# Mutating a Nanobody on the Surface of PstB 1

The surface covered here is a patch of helices and loops that mixes nonpolar side chains with basic ones. It belongs to PstB 1 from Streptococcus mutans, the ATP-binding protein of a phosphate importer, and the binder is a nanobody. Every structure and binding effect below is computed from predicted models; none has been measured.

Target sequence: MTEPILKVNDLSVYYGKKKALHSVSIDFYPNEITSLIGPSGSGKSTLLRAINRMGDLNPEVTVTGSIIYNGHNIYSRRTDTVELRKEIGMVFQQPNPFPMTIYENVVYGLRLKGVKDKKILDEAVEKSLVGASIWDEVKDRLHDSAIGLSGGQQQRVCIARVLATSPKIILLDEPTSALDPISAGKIEDTLYGLKEKYTMLVVTRSMQQASRISNRTGFFLAGDLVEYGNTKEMFMNPQKQETEDYITGKFG

Starting nanobody, the first current lead: QVQLQESGGGLVQAGGSLRLSCAASERTSDFNFMGWFRQGPGKEREFAAAIFPLDDITYYADSVKGRFTISRDNDKNTVYLQMNSLKPDDTAVYYCAAVDLGLFVAPSSAELMEYWGQGTQVTVSS

The two are predicted to dock like this:
């Protein structure tokens, strides 16, 4: 019996008085890709940001309910958010490489942890760039600036940066929506190849992406989790009318 | 709790120079990133300059490249912004910002900054 790695219990999120998530309960499981789908404003990105507490940056945000990770509520007063975010990495919609070399982007997290041994750093760079499916494209230019890369290459460098610290969970917020279709396909293939080593939560508006890569899918609408389950079964036989309407294109 | 306090703002003639300071309650090497943002009259807050204390790698907005220099003194817990060749368009409230988050925050994203100072006014007269 597989225990959930994250248990979300009655989670509500407010921006000021506006309620963005309505008492959402959902469990996530180790070494699976879970997609969160739904229209703009559905709350799917709000949930992702609550999981690694990126919402804390906005003073208007308040959170009720709980998120249990490793037996502990991550919203307890004792939670060290810096340590939490080392275990729960995030990839944003817009590629956000640091203004430094590809090499330095990838090893930055290890160097913050005090790793100085060049052999260890070199191995981590190669392993992480291979894991992000970009090693062969950049292996001869590791000391070039990452900001000079294409958007698709930048996003894969950002994925490699996350992989280099060996996180337990990777959150991906529309990781391909700013990319051309070829680059998007490379990211999707990369995520699919990583799913046995990592737990991944992917927010996407692409039902085709969710259908191809995900073990489980959750459909969000207007702050509610409408339906959650096995991806293939949800797309073949949705249980809720709203889910069927979204999958068949009635929402746009 | 991390606190940031700016100083050094004021009135200066176009073409002049000014040096801003940001005193932090923690060592500058304890942050992933520190930087300066500015908000001109009727404008949104915009990125100006950043420093990554691990390697002292610096990054500048195009509008200030070559005129502004960011630096730090870890012993004084202070980040500096040397502003040269000032123009009236540089008139703004200048904010110090810092991030102790992880690997995920670009220095140019104001909405992702974790700590902010109170701001210091810089006015450049023609």
């Amino acid at each position: 019996m597989t225990e959930p790695i994250l248990k979300v219990n009655d989670l509500s999120v407010y921006y000021g008085k506006k309620k963005a998530l309505h008492s959402v309960s959902i469990d996530f499981y180790p070494n699976e890709i879970t997609s969160l789908i739904g229209p703009s404003g559905s709350g799917k990105s709000t949930l992702l940001r609550a999981i690694n507490r990126m919402g804390d940056l906005n003073p208007e945000v308040t959170v009720t309910g709980s998120i249990i990770y490793n037996g502990h509520n991550i919203y307890s007063r004792r939670t060290d958010t810096v340590e939490l975010r080392k275990e729960i990495g995030m990839v944003f919609q817009q590629p956000n490489p640091f203004p430094m070399t590809i090499y330095e982007n990838v090893v930055y997290g290890l160097r913050l942890k005090g790793v100085k041994d060049k052999k260890i750093l070199d191995e981590a760079v190669e392993k992480s760039l291979v894991g992000a499916s970009i090693w062969d494209e950049v292996k001869d230019r590791l000391h070039d600036s990452a900001i000079g890369l294409s958007g698709g290459q930048q996003q894969r460098v950002c994925i490699a940066r996350v992989l280099a610290t060996s996180p337990k969970i990777i959150l991906l917020d529309e990781p391909t929506s700013a990319l051309d279709p070829i680059s998007a396909g490379k990211i999707e293939d990369t995520l699919y190849g990583l799913k046995e080593k990592y737990t991944m939560l992917v927010v996407t508006r692409s039902m085709q992406q969710a259908s191809r890569i995900s073990n489980r899918t959750g459909f969000f609408l207007a702050g509610d989790l409408v339906e959650y389950g096995n991806t293939k079964e949800m797309f073949m036989n949705p249980q809720k009318q709203e889910t069927e309407d979204y999958i068949t294109g009635k929402f746009g | 709790q991390v606190q940031l306090q700016e100083s050094g703002g004021g009135l200066v003639q176009a073409g002049g120079s000014l040096r801003l300071s940001c005193a932090a309650s923690e060592r500058t090497s304890d942050f992933n990133f520190m930087g300066w943002f500015r908000q001109g009259p009727g404008k949104e807050r915009e990125f100006a300059a950043a420093i990554f204390p691990l390697d002292d790698i610096t990054y500048y907005a195009d509008s200030v490249k070559g005129r502004f220099t960011i630096s730090r003194d870890n012993d004084k817990n202070t980040v500096y912004l040397q502003m040269n060749s000032l123009k009236p368009d540089d008139t703004a409230v200048y904010y110090c910002a810092a991030v102790d988050l992880g690997l995920f925050v670009a220095p140019s994203s104001a909405e992702l900054m974790e700590y902010w100072g109170q701001g210091t006014q810089v006015t450049v007269s023609s």

Numbering runs sequentially along each chain. On the target, F98, P99 and M100 form a nonpolar loop stretch, Y108 offers a ring and a hydroxyl, L57 and L112 are greasy, and R85, R111 and R161 carry positive charge.

## L101P with L103G

What happens when two CDR3 leucines change together? In the current lead, L101 packs on the target's L57 and R85, while L103 has no steady target contact.

Prediction: this variant is strongly deleterious. The model finds no trustworthy pose, so there are no new contacts to read. Glycine's lack of a side chain may leave the loop too loose, but the pair doesn't show which mutation does the harm. The lead stays.

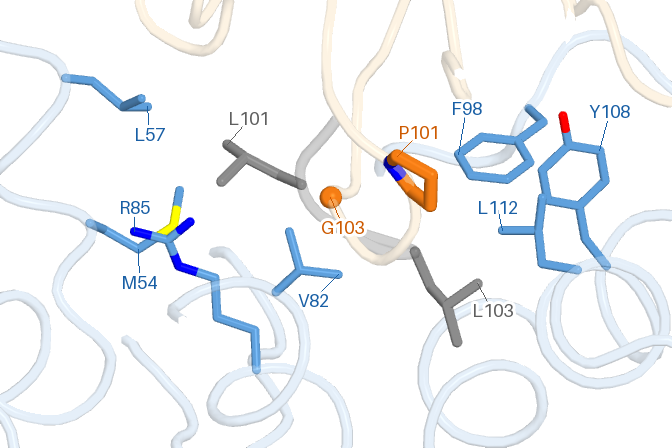
L101P and L103G near target residues L57, R85 and L112, with the old side chains gray, the new ones orange and the target's residues blue. The close-ups each come from a single predicted structure, whose polar contacts are dashed; the text counts only contacts that most of the models share.

## F52M with L103G

Can methionine stand in for F52 in CDR2, with L103G alongside? F52 lies against the target's F98, P99, M100 and Y108; L103 still touches nothing steadily.

Prediction: computed binding goes down sharply, and again no reliable pose emerges. Methionine is nonpolar but lacks a ring, which may matter beside F98 and Y108. L103G could equally be responsible. The lead is unchanged.

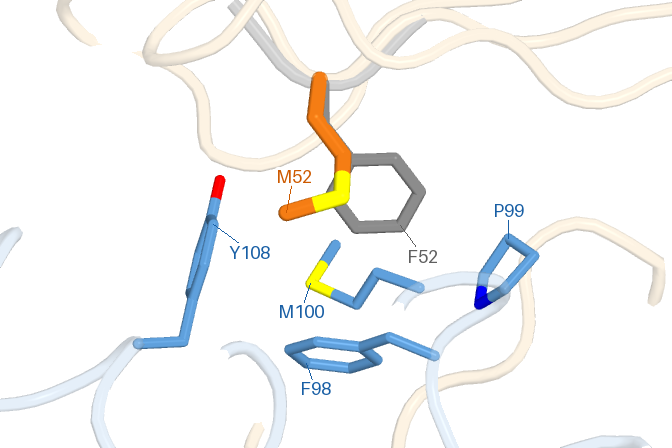
F52M beside target residues F98, P99, M100 and Y108.

## Y59R with P107Q

How does the target's P99 respond to more polar neighbors? Both Y59 in CDR2 and P107 in CDR3 pack on it.

Prediction: the variant scores far below the current lead, without a dependable pose. One plausible reason is that a ring and a nonpolar proline both give way to polar chains, one of them charged. The two effects can't be separated, and the lead remains.

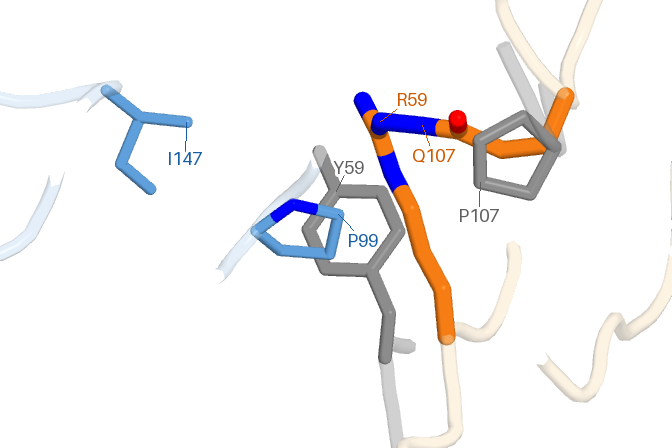
Y59R and P107Q near target residues P99 and I147.

## F104I

What if F104 in CDR3 loses its ring but stays nonpolar? Its backbone hydrogen-bonds to the target's N96.

Prediction: the mutation is neutral. That hydrogen bond disappears, while I104 packs on the target's F98 and R161. The new nonpolar contact may offset the lost bond. With no predicted gain, F104I isn't carried forward.

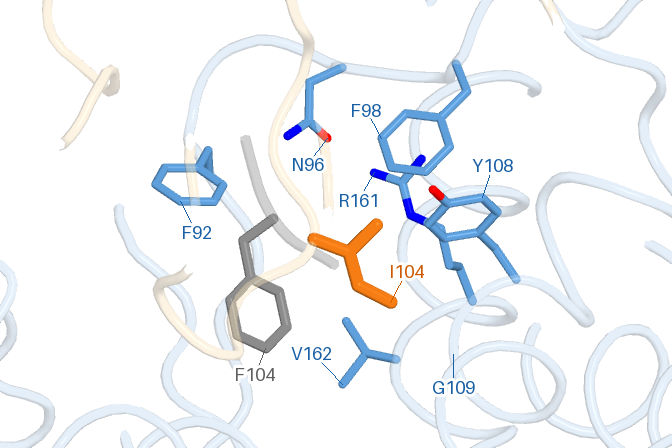
F104I near target residues N96, F98 and R161.

## N32L with L101P

Does the binder need N32 in CDR1? It hydrogen-bonds to the target's Y108 through both backbone and side chain. L101P joins the mutation, replacing a leucine that packs on the target's L57 and R85.

Prediction: about level with the current lead. L32 makes no steady contact, and P101 packs on the target's L112 instead. That nonpolar contact may repay part of what is lost, though the contacts don't fully explain the balance. The lead stays put.

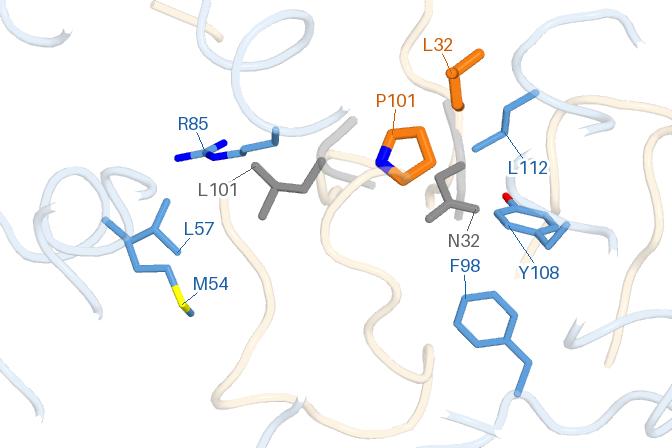
N32L and L101P near target residues L57, R85, Y108 and L112.

## F33H with L103M

What can histidine do in CDR1, and methionine in CDR3? Neither F33 nor L103 has a steady target contact in the current lead.

Prediction: this variant is expected to enhance affinity and becomes the current lead, carrying both mutations. H33 packs on the target's F98 and Y108 and hydrogen-bonds to Y108; M103 packs on M54, R85 and F92. N32 loses its side-chain hydrogen bond to Y108. Histidine is both aromatic and polar, which plausibly suits a tyrosine, but the pair shares the credit.

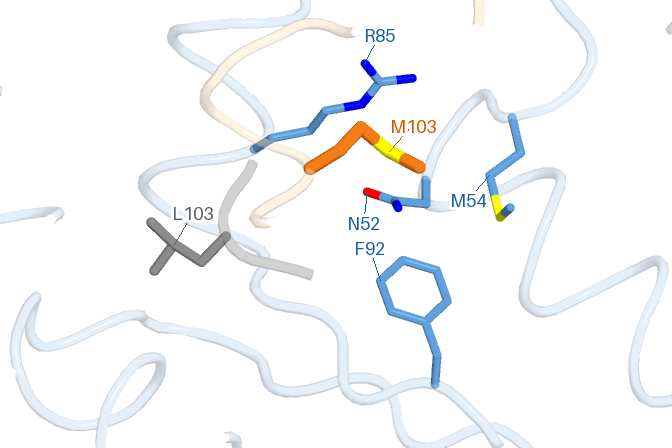
L103M near target residues N52, M54, R85 and F92.

## F52L with V105L

Will leucine serve at position 52? F52 covers the target's F98, P99, M100 and Y108, and V105 in CDR3, also mutated here, packs on F92.

Prediction: strongly deleterious, with no pose worth interpreting. As with methionine, leucine keeps the grease but not the ring, a possible reason for the drop. V105L may contribute too. The lead holds.

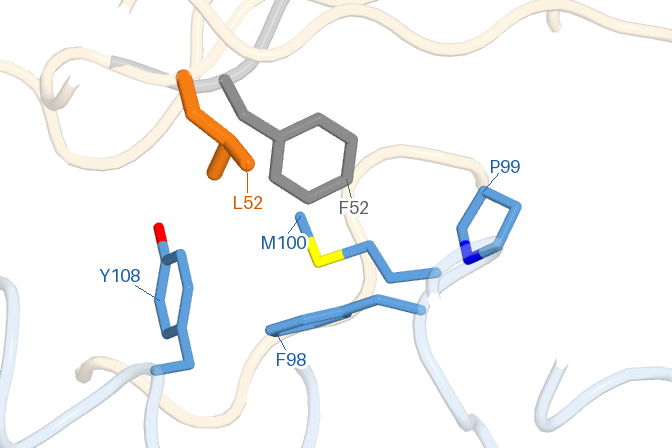
F52L beside target residues F98, P99, M100 and Y108.

## Y59I with V105Y

Does Y59 need its ring, and can V105 grow one? Y59 packs on the target's P99, V105 on F92.

Prediction: computed binding falls a long way, and the model can't place the variant confidently. Isoleucine is nonpolar, so polarity alone wouldn't explain trouble at 59; losing the ring might. The much bulkier Y105 is another suspect. Neither mutation is kept.

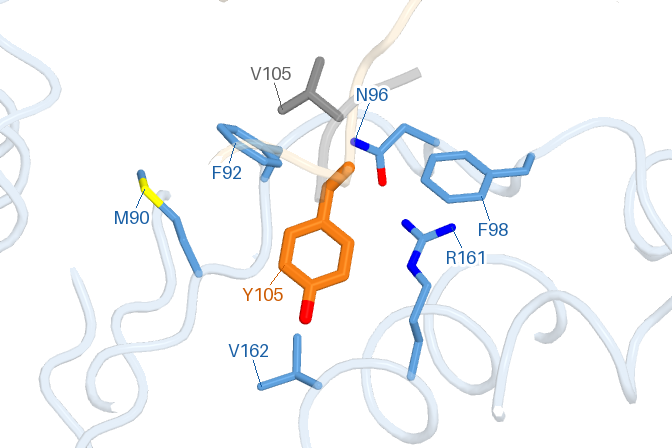
V105Y near target residues F92, N96 and F98.

## M103L with F104L

What do two neighboring leucines do in CDR3? M103 packs on the target's M54, R85 and F92. F104 packs on G109 and R161, and its backbone hydrogen-bonds to N96 and R161.

Prediction: the variant scores below the current lead, which stays. L103 gives up F92, and L104 packs on F98, Y108 and R161 without the backbone bonds. The pose also shifts: N32 regains its hydrogen bonds to Y108, but H33 loses its contacts with F98 and Y108. Losing that aromatic and polar contact may cost more than N32 returns.

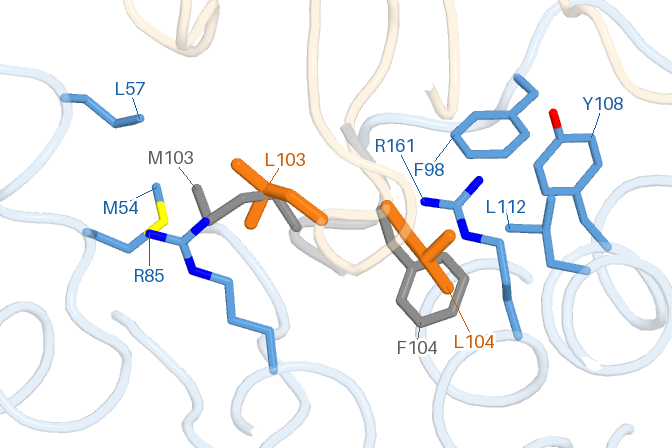
M103L and F104L near target residues M54, R85, F98, Y108 and R161.

## L54N with F104V

Can CDR2 swap a greasy residue for a polar one? L54 packs on the target's Y108, R111 and L112. F104V comes with it, at a residue that packs on G109 and R161 and hydrogen-bonds through its backbone to N96 and R161.

Prediction: this pair is expected to reduce affinity severely. N54 only grazes R111, L112, G114 and K116. V104 packs on F98, Y108 and R161 but loses the backbone bonds, and in a shifted pose H33 again leaves F98 and Y108. Polar asparagine is probably a poor match for L112, though F104V shares the blame. The lead is retained.

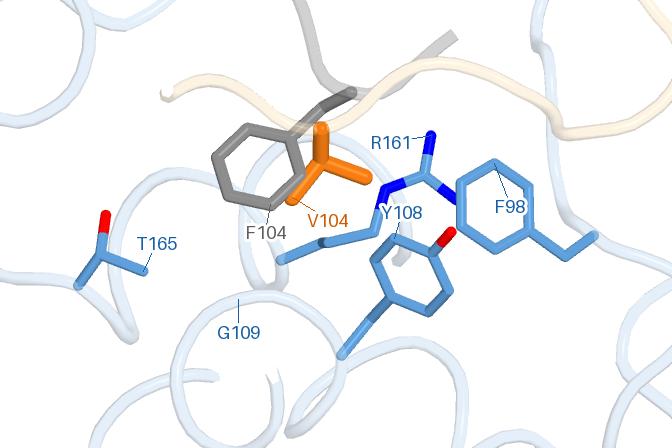
F104V near target residues F98, Y108, G109 and R161.

## N32L with L101P, on the newer lead

Does this pair behave the same beside H33 and M103? Now N32 has no steady target contact, and L101 already packs on the target's L112.

Prediction: beneficial this time, so both mutations join F33H and L103M in the current lead. L32 still touches nothing steadily, and P101 keeps L112. The pose shifts, F104 gaining F98 and P53 gaining Y108 while F52 leaves Y108. With no N32 hydrogen bond left to lose, the swap may simply cost less here; the contacts don't account for the whole gain.

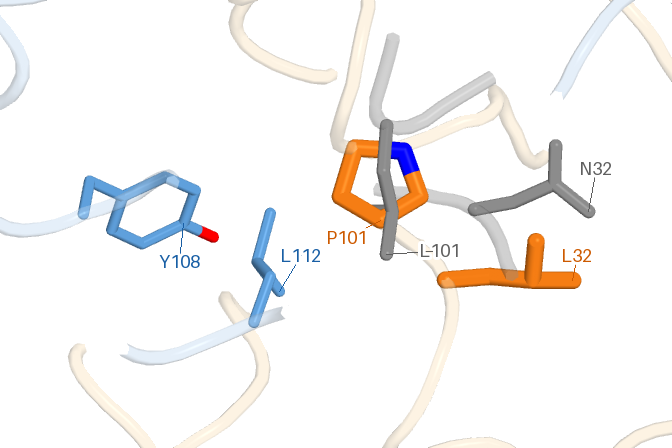
N32L and L101P near target residues Y108 and L112.

## M103F with L112I

Would a ring at 103 improve on methionine? M103 packs on the target's M54 and R85. The binder's own L112, also in CDR3, packs on the target's L57 and becomes isoleucine.

Prediction: deleterious, so the lead stands. F103 reaches more of the target, packing on N52, R53, M54 and R85, while I112 moves to F92. In the shifted pose, F104 no longer packs on F98 and P53 leaves Y108. Those losses may outweigh the wider contact, but the cause isn't settled.

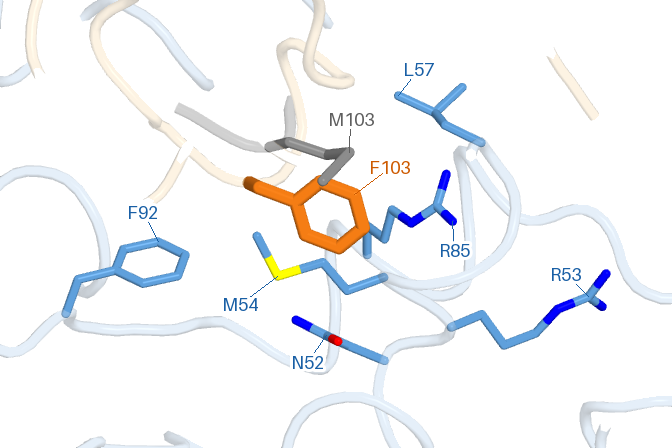
M103F near target residues N52, R53, M54 and R85.

## D55Y with F104Y

Can tyrosine replace an acid in CDR2? D55 forms a salt bridge with the target's R111, though it also sits near the like-charged E104. F104Y adds a hydroxyl to a ring that packs on F98, Y108, G109, R161 and V162.

Prediction: computed binding goes down, and the lead is unchanged. Y55 hydrogen-bonds to R111 and packs on it, while Y104 keeps F104's contacts, including the backbone bond to N96. Trading a full charge pair for a neutral contact may explain the loss, although F104Y isn't cleared.

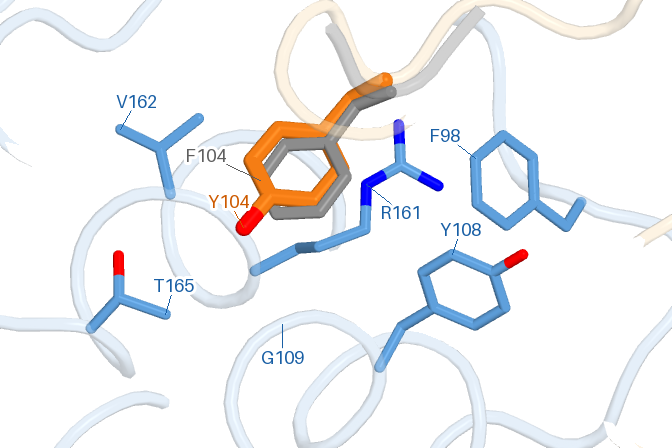
F104Y near target residues F98, Y108, G109, R161 and V162.

## G102F

What does a large ring add where CDR3 has no side chain at all? G102 makes only slight contact with the target's R85 and L112.

Prediction: the mutation is beneficial, and G102F enters the current lead. F102 packs on V82, R85, K86, G109, L112 and K113. F52 also regains Y108, and F104 adds T165. The broad nonpolar surface of the ring is the likely reason, and here a single mutation earns the credit.

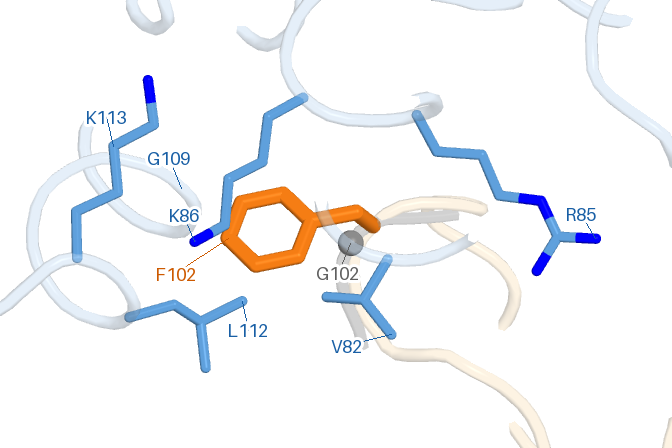
G102F near target residues V82, R85, K86, G109, L112 and K113.

## I57S with M113Q

How much does CDR2 depend on I57, which packs on the target's M100? M113 in CDR3, changed to glutamine here, only brushes L57.

Prediction: the variant scores below the current lead and is dropped. S57 merely skims M100, and Q113 touches L57 as lightly as before. L54 loses Y108, and D55 loses its salt bridge with R111. Small, polar serine probably covers M100 poorly, though the pairing leaves some doubt.

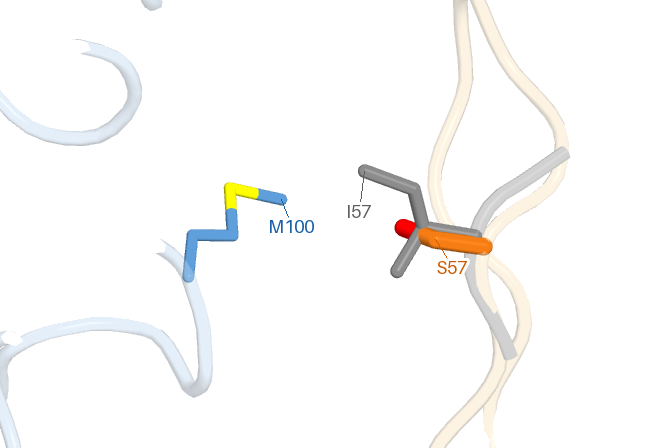
I57S beside target residue M100.

## The best design and what this target wants

The overall best is the G102F variant, which carries N32L, F33H, L101P, G102F and L103M. It is predicted to bind far better than the starting nanobody.

Final sequence: QVQLQESGGGLVQAGGSLRLSCAASERTSDFLHMGWFRQGPGKEREFAAAIFPLDDITYYADSVKGRFTISRDNDKNTVYLQMNSLKPDDTAVYYCAAVDPFMFVAPSSAELMEYWGQGTQVTVSS

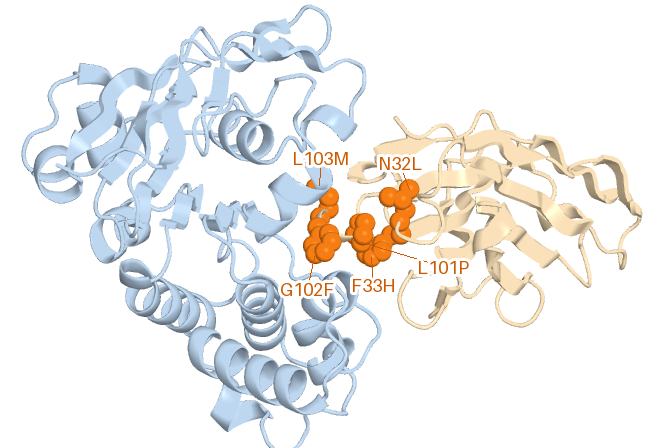
The whole final complex, with the target pale blue, the binder pale orange and the side chains that differ from the start shown as orange spheres.

The predictions favor a largely nonpolar CDR2 with one acid. F52 and Y59 cover the target's F98 to M100 stretch, and every replacement tried at either, always in a pair, scores far lower; keeping an aromatic there looks safest. L54 and I57 appear to want nonpolar side chains against L112 and M100, while D55 is best left acidic to pair with R111.

In CDR1, histidine at 33 suits F98 and Y108, although its gain arrives together with L103M. In CDR3, phenylalanine at 102 has the clearest support, spreading over V82, L112 and the nonpolar parts of nearby basic residues. Methionine at 103 is favored over the leucine, phenylalanine and glycine tried, all in pairs. F104 remains the best choice at its position: isoleucine alone is neutral, and the other replacements fall short in company.

What the predictions advise against is polar or charged side chains facing P99, M100 or L112, bulkier residues at V105, and glycine at 103, each with the doubt that paired mutations leave. They also show that context matters: N32L with L101P is neutral on one lead and beneficial on another.